# An antibody Fv against a HigA family antidote

The target is an addiction module HigA family antidote from Bacteroidota, possibly one domain of it: MKRQMRNIHPGEILREEVIYANEISVTDAAEMLGISRQSLNKIIHEKSDITPEMSFRIAKVFGGTADIWANMQTKFNLQLAAEKTRELNLKPFDYKHSA

The starting binder is an antibody Fv: VH: QVQLVQSGAEVKKPGASVKVSCKAFGYTSTNQLTHWVRQAPGQGLEWVGWIFSLDDYTRYAQKFQGRVTMTRDTSISTAYMELSRLRSDDTAVYYCARKNFLVFAPKERYWGQGTMVTVSS VL: DIQMTQSPSSVSASVGDRVTIACQASQSISSYLNWYQQRPGKAPQLLIYKASRLQSGVPSRFSGSGSGTDFTLTINSLQPEDFATYYCQQHYGRGYTFGGGTKLEIK

Folding the sequences together gives this model.
């Protein structure tokens, strides 16, 4: 079997590309984004979502586009939701009752 | 291909100020931090502060707060560090280092050659 | 500010030896720790980031380990170009504090 792509939270990318690779502190990065250290720490440790507004802030200061950041978060959340809903046995709407 | 060139050595008296420049040659991204690090003769490295390329954000080590000012002139790709009220223990080589932090871009890490600042009576 | 303590302050070693350098933070810094190499008369160069990741172009004989407060840099099979001074640096807090350095000298 081929390896399955792991579900990557955009906070991992921010942590790896901004904090570790650029050797900047979380405190200073948070100030550049106009948020608290605690808020940024939650995002980079994947405890909070990157909101649409945060996507614009990250893109302006650290690069990428707001769409890229928001879409990564949405993809992560959709994969998580798909895992949670697979056991619900939901059925499509049945159109056959019209007769 | 990118070079950081710092201004020449300076000799100053106690109480004076010194302004060291760090000019980038070659292509660089706009979202960069310029760090300043100093090293007294025979001693270790000491972080002085950084300045961001896009905004007025600066950070200074607590030891230098109130005595250091970092500025930039983006039209000539130059960062500056000014240290005032010089003391003999400010004698050191002062290095600049530029690092980009743009996500999805090649990482750029460059150091200047160092500027010797000597403070003596 | 977070204080970084390096030990030893100097090491004498021969080409081919294995050397381990320690760095201790005054509080937990998670893995926000870098190692720099400084050759005589040169500016420092990044060697390892995130405590254990080799910077591009760094030989595999270098390795780093640790998290929290205790970190090590290991150099396996020393080469002549490895005789330099090594510094750890934290970027967990605003101070970006360096360790005092470890000078690695040829025996």

Binder residues are marked HC (heavy chain) or LC (light chain) and numbered sequentially along each chain; unmarked residues belong to the target. The largely helical site mixes acidic residues (Glu16, Glu17, Glu23, Asp28, Glu31) with nonpolar and aromatic ones, including Tyr20, Ile24, Met32, Phe62 and Trp69. All structures and outcomes here are computed predictions, judged at the interface, rather than measurements.

## The heavy-chain CDR3

With HC K99R/F101E in place, the binder is predicted to outbind the starting design. HC Lys99 forms a salt bridge with Glu23, whereas arginine pairs with Glu17, hydrogen-bonds to its backbone and rests against Ala21. HC Phe101 covers Asn22, Met32 and Phe62, while glutamate only grazes Asn22. Neither substitution can be credited alone, and both are carried forward.

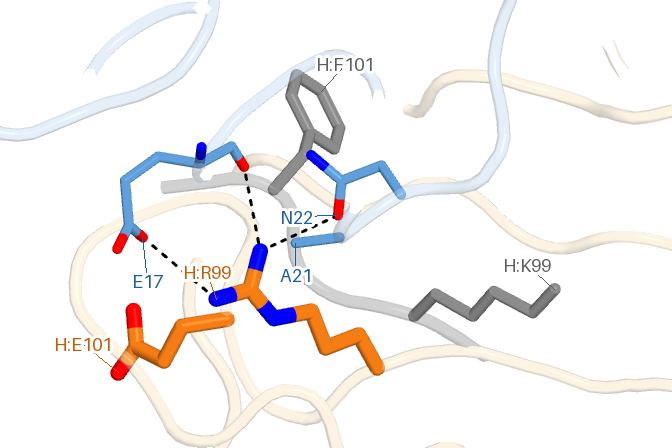
HC K99R/F101E near Glu17, Ala21 and Asn22, with the old binder overlaid on the new pose (old side chains gray, new orange, target residues blue). Throughout, dashed lines are the polar contacts of just the one model drawn; the text goes by what most predictions agree on, which may be fewer bonds.

Due to HC E101L, the modelled interaction is reinforced, and this becomes the best design so far. Where glutamate brushes Asn22, leucine nestles against Asn22, Ile24, Met32 and Phe62. This mostly nonpolar patch probably suits a hydrocarbon better than a carboxylate, which is costly to remove from water. HC Arg99 now pairs with Glu23, and HC Val103 regains a backbone hydrogen bond with Phe62.

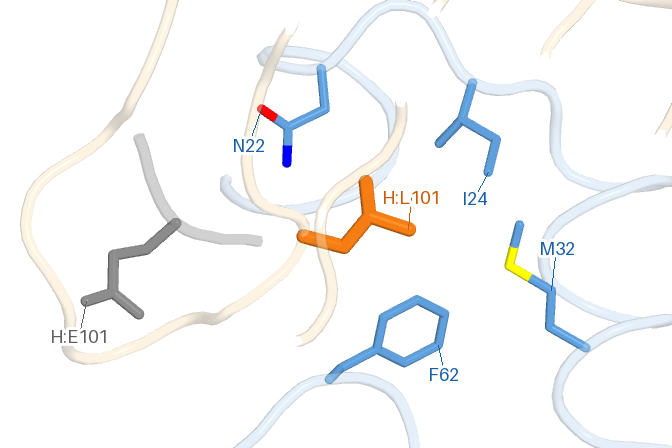
HC E101L among Asn22, Ile24, Met32 and Phe62, overlaid on the new pose.

The predicted outcome for HC R99D, compared with the best design so far, is a large loss. No reliable pose emerges, so the new contacts are unknown. Aspartate cannot replace the arginine's salt bridge with Glu23 and presumably repels that residue.

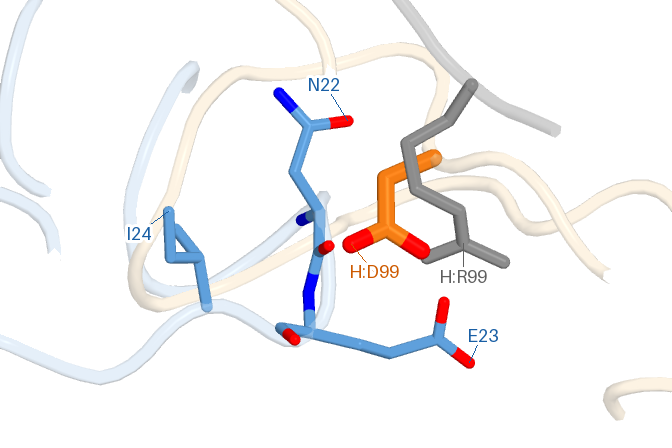
HC R99D beside Asn22, Glu23 and Ile24, overlaid on the earlier pose.

The HC R99G variant is expected to bind far less avidly than the best design so far. It too cannot be placed with confidence. Glycine adds no negative charge, so losing the arginine and its bridge to Glu23 may be damaging enough, though a more flexible loop could contribute.

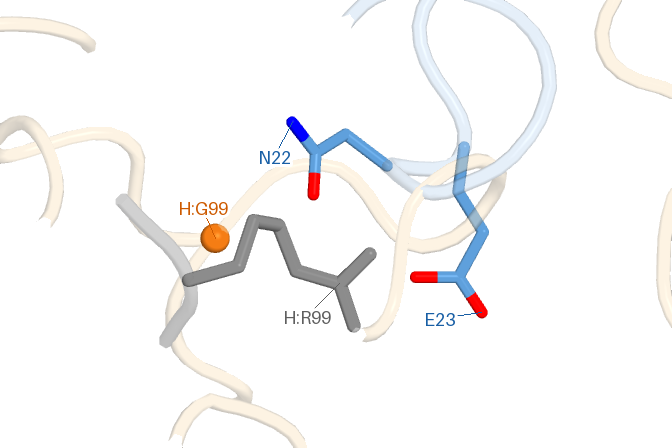
HC R99G beside Asn22 and Glu23, overlaid on the earlier pose.

## Light-chain aromatics and neighbouring heavy-chain loops

With LC Y96S in place, the binder is predicted to underperform the best design so far. LC Tyr96 lies against Ile24, Ser25 and Asp28, hydrogen-bonding to Asp28 and the Ser25 backbone. Serine keeps a hydroxyl but makes no lasting contact, probably because it is too short.

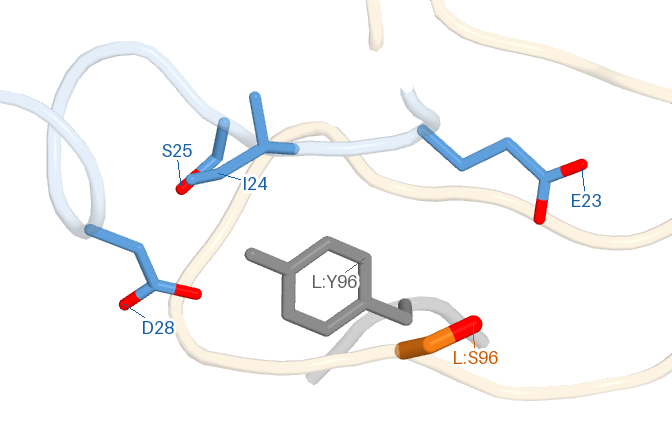
LC Y96S with Glu23, Ile24, Ser25 and Asp28.

Due to HC L102W, the computed interaction is undermined. Leucine touches Phe62, and tryptophan reaches Gly63 as well, but HC Phe52 loses Met32 and HC Phe104 loses Ile13. The bulky indole may unsettle the surrounding fit.

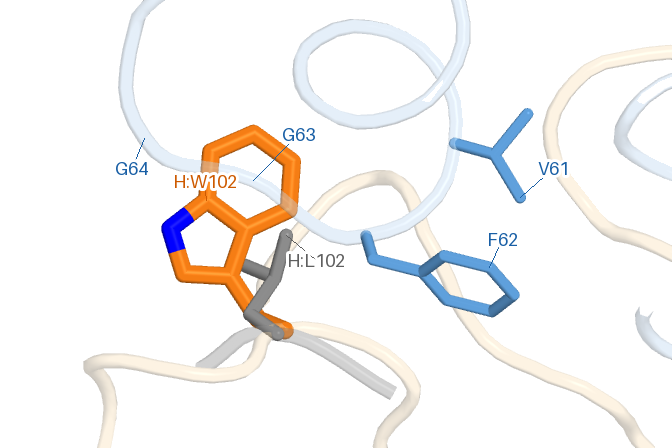
HC L102W with Val61, Phe62, Gly63 and Gly64.

For LC Y32R, the predicted outcome against the best design so far is a wash. Tyrosine spans Ile19, Tyr20 and Val26; arginine keeps only Tyr20 but adds a hydrogen bond to the Ile24 backbone. The new polar contact may offset the lost packing.

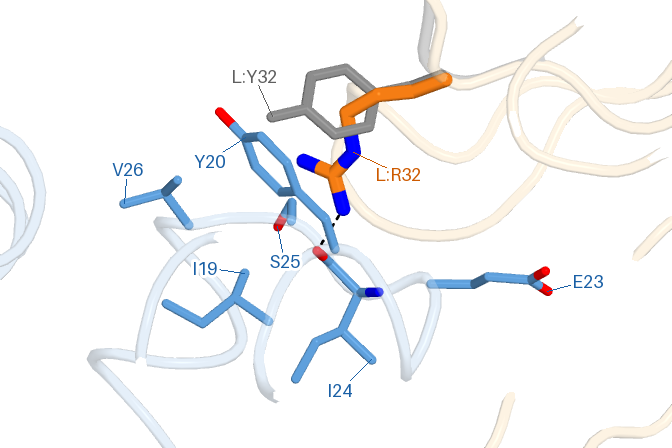
LC Y32R near Ile19, Tyr20, Ile24 and Val26, overlaid on the new pose.

The HC R109M/LC H91Y variant is expected to bind much less avidly than the best design so far. HC Arg109 forms a salt bridge with Glu23 and a hydrogen bond to the Ala21 backbone, whereas methionine merely skims Glu23. LC Tyr91 retains the histidine's packing against Glu23 and Ile24, but loses Ile19 and the hydrogen bond to the Ile24 backbone. The missing polar bonds plausibly explain the drop, although the blame cannot be divided.

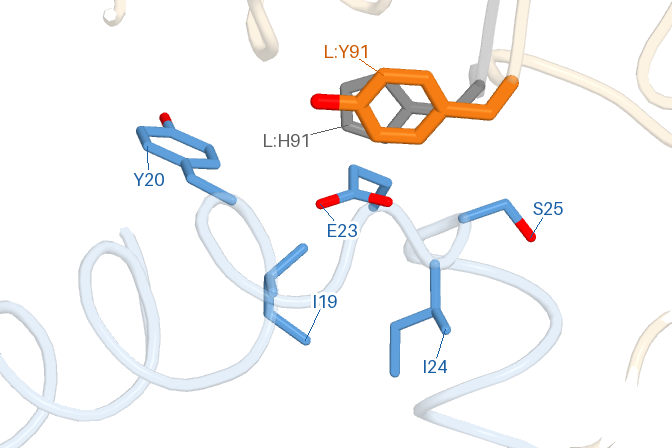
LC H91Y near Ile19, Glu23 and Ile24.

With LC Y32F in place, the binder is predicted to match the best design so far. Both rings contact Ile19, Tyr20 and Val26, suggesting that the hydroxyl contributes little.

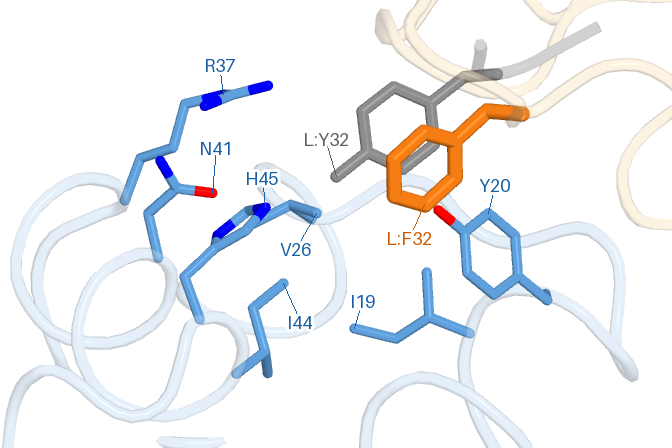
LC Y32F near Ile19, Tyr20 and Val26.

## The surface from Ile24 to Arg37

Due to HC R59Y/LC Q89R, the modelled interaction is severely undermined. Tyrosine cannot reproduce the salt bridges from HC Arg59 to Asp28 and Glu31. LC Gln89 has no stable target contact, and a large, charged arginine there might disturb the Fv itself. The variant yields no dependable pose, and either substitution could be responsible.

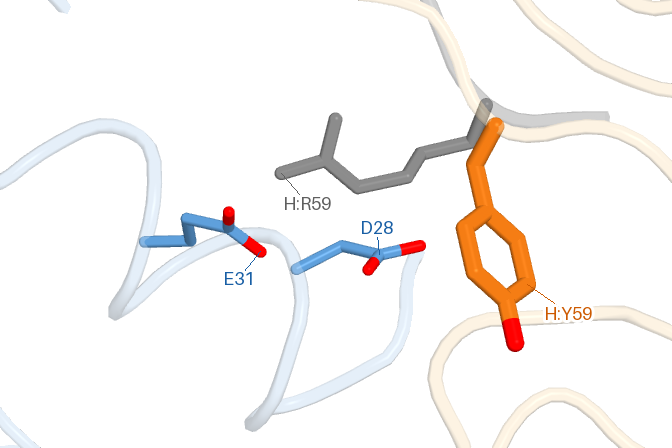
HC R59Y beside Asp28 and Glu31, overlaid on the earlier pose.

The computed outcome for LC Y92I, relative to the best design so far, is a tie. LC Tyr92 leans on Arg37 and hydrogen-bonds to it through its own backbone; isoleucine makes only glancing contact with Ser25, Val26, Thr27 and Arg37. A close hold on Arg37 therefore seems dispensable.

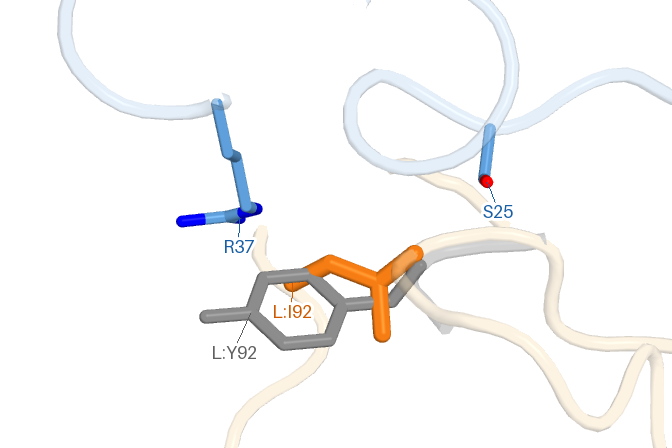
LC Y92I with Ser25 and Arg37.

The HC L33N variant is predicted to bind far less avidly than the best design so far. Leucine sits against Ile24 and Met32, while the asparagine variant has no trustworthy pose. Since the side chains are similar in size, the likely problem is a polar amide facing a nonpolar surface.

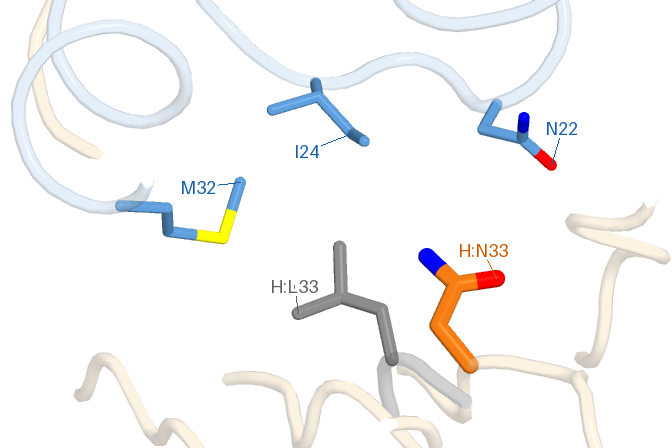
HC L33N with Asn22, Ile24 and Met32.

With HC R99S/LC Y92F in place, the binder is expected to fall far short of the best design so far. Its pose is uncertain, so the fate of the Arg37 contact is unknown. Serine cannot form the salt bridge with Glu23, and the earlier single substitutions at these positions make it the likelier cause, without proving it.

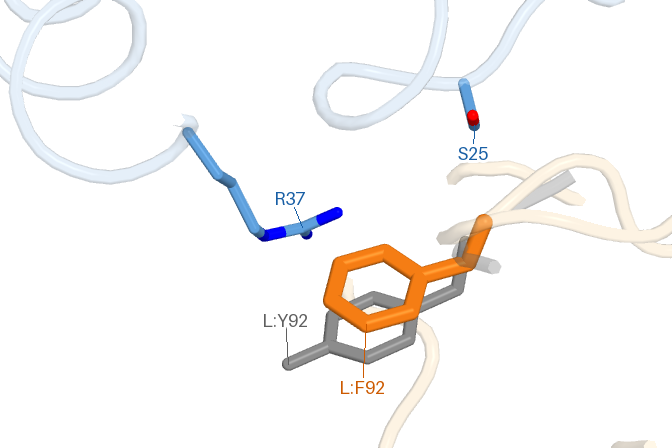
LC Y92F beside Ser25 and Arg37, overlaid on the earlier pose.

## The light-chain framework and surrounding loops

LC Y49F leaves the modelled interaction undisturbed. Phenylalanine keeps the tyrosine's contact with Tyr20 and also meets Ala21, so the ring seems sufficient without its hydroxyl.

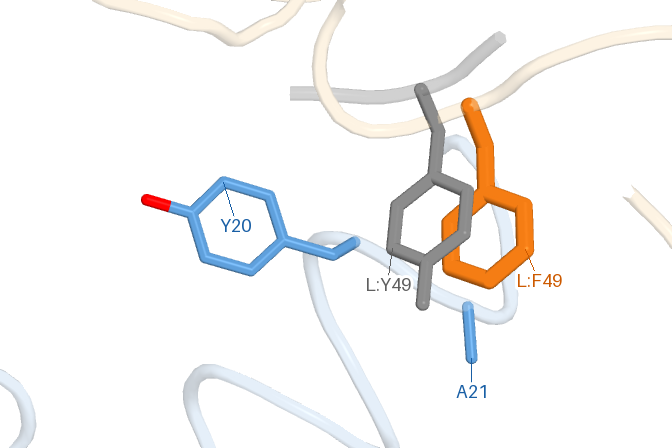
LC Y49F with Tyr20 and Ala21.

The predicted outcome for HC Y57L, compared with the best design so far, is a gain, and it is carried forward. Tyrosine contacts Met32, while leucine fits against both Glu31 and Met32. Elsewhere, the HC Leu101 backbone gains a hydrogen bond to Asn22. The smaller, branched side chain may let the binder settle more snugly against this helix.

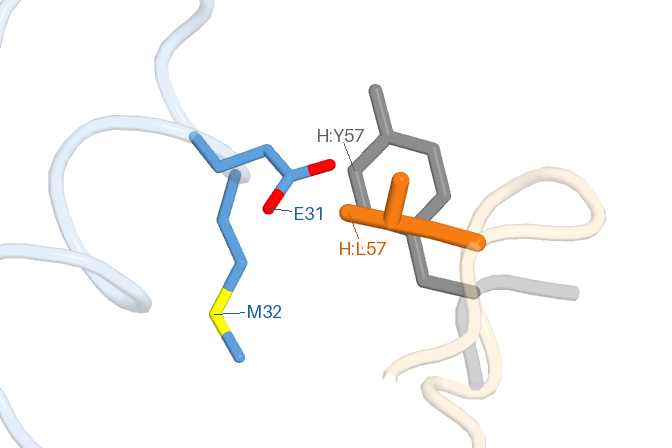
HC Y57L with Glu31 and Met32.

The HC F104M/LC Y49A variant is expected to bind less avidly than the best design so far. HC Phe104 covers Gly64, Ile68 and Trp69, but methionine scarcely reaches Gly64. LC Ala49 gives up the tyrosine's contacts with Tyr20 and Ala21. Lost aromatic packing is the probable cause, though the share of each ring is unknown.

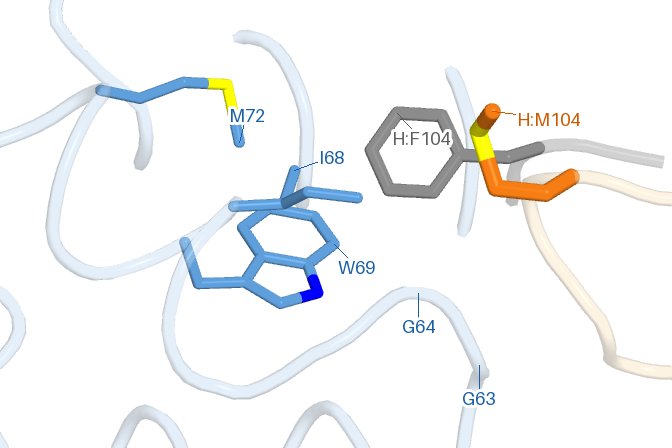
HC F104M near Gly64, Ile68 and Trp69.

With LC Y96R in place, the binder is predicted to underperform the best design so far. Arginine forms a salt bridge with Asp28 and a hydrogen bond to the Glu23 backbone, but forfeits the tyrosine's packing against Ile24 and Asp28 and its bond to the Ser25 backbone. Together with the serine variant, this suggests that neither a charge nor a hydroxyl on a short side chain replaces tyrosine here.

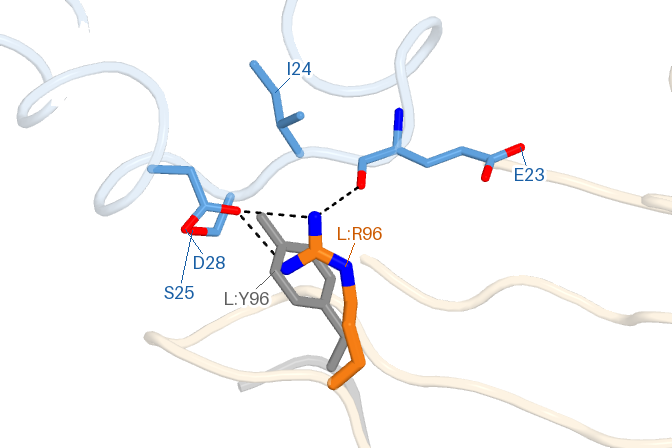
LC Y96R with Glu23, Ile24, Ser25 and Asp28.

## The whole interface

The best design overall carries HC Y57L/K99R/F101L and is predicted to bind far better than the start: VH: QVQLVQSGAEVKKPGASVKVSCKAFGYTSTNQLTHWVRQAPGQGLEWVGWIFSLDDLTRYAQKFQGRVTMTRDTSISTAYMELSRLRSDDTAVYYCARRNLLVFAPKERYWGQGTMVTVSS VL: DIQMTQSPSSVSASVGDRVTIACQASQSISSYLNWYQQRPGKAPQLLIYKASRLQSGVPSRFSGSGSGTDFTLTINSLQPEDFATYYCQQHYGRGYTFGGGTKLEIK

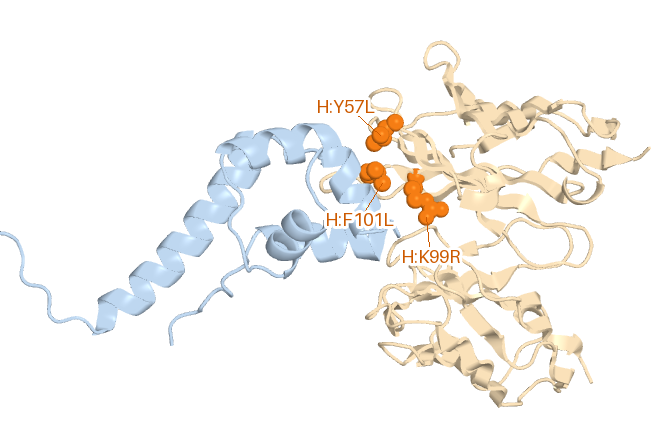
The final complex, with the target pale blue, the binder pale orange and the side chains changed by HC Y57L/K99R/F101L as orange spheres.

The predictions favor positive charge opposite the target's acidic residues. HC Arg99 at Glu23 has the clearest support, while paired substitutions point to HC Arg109 at Glu23 and HC Arg59 at Asp28 and Glu31. Around Met32 they favor nonpolar side chains, with leucine at HC positions 33, 57 and 101. They also favor tyrosine at LC position 96, where it both packs and hydrogen-bonds, and, less certainly, keeping HC Phe104, LC His91 and a ring at LC position 49.

LC positions 32 and 92 tolerate the replacements tried, without predicted benefit. The changes to avoid are acidic or very small residues at HC position 99, polar ones at HC positions 33 and 101, tryptophan at HC position 102, and giving up LC Tyr96, even for a salt bridge.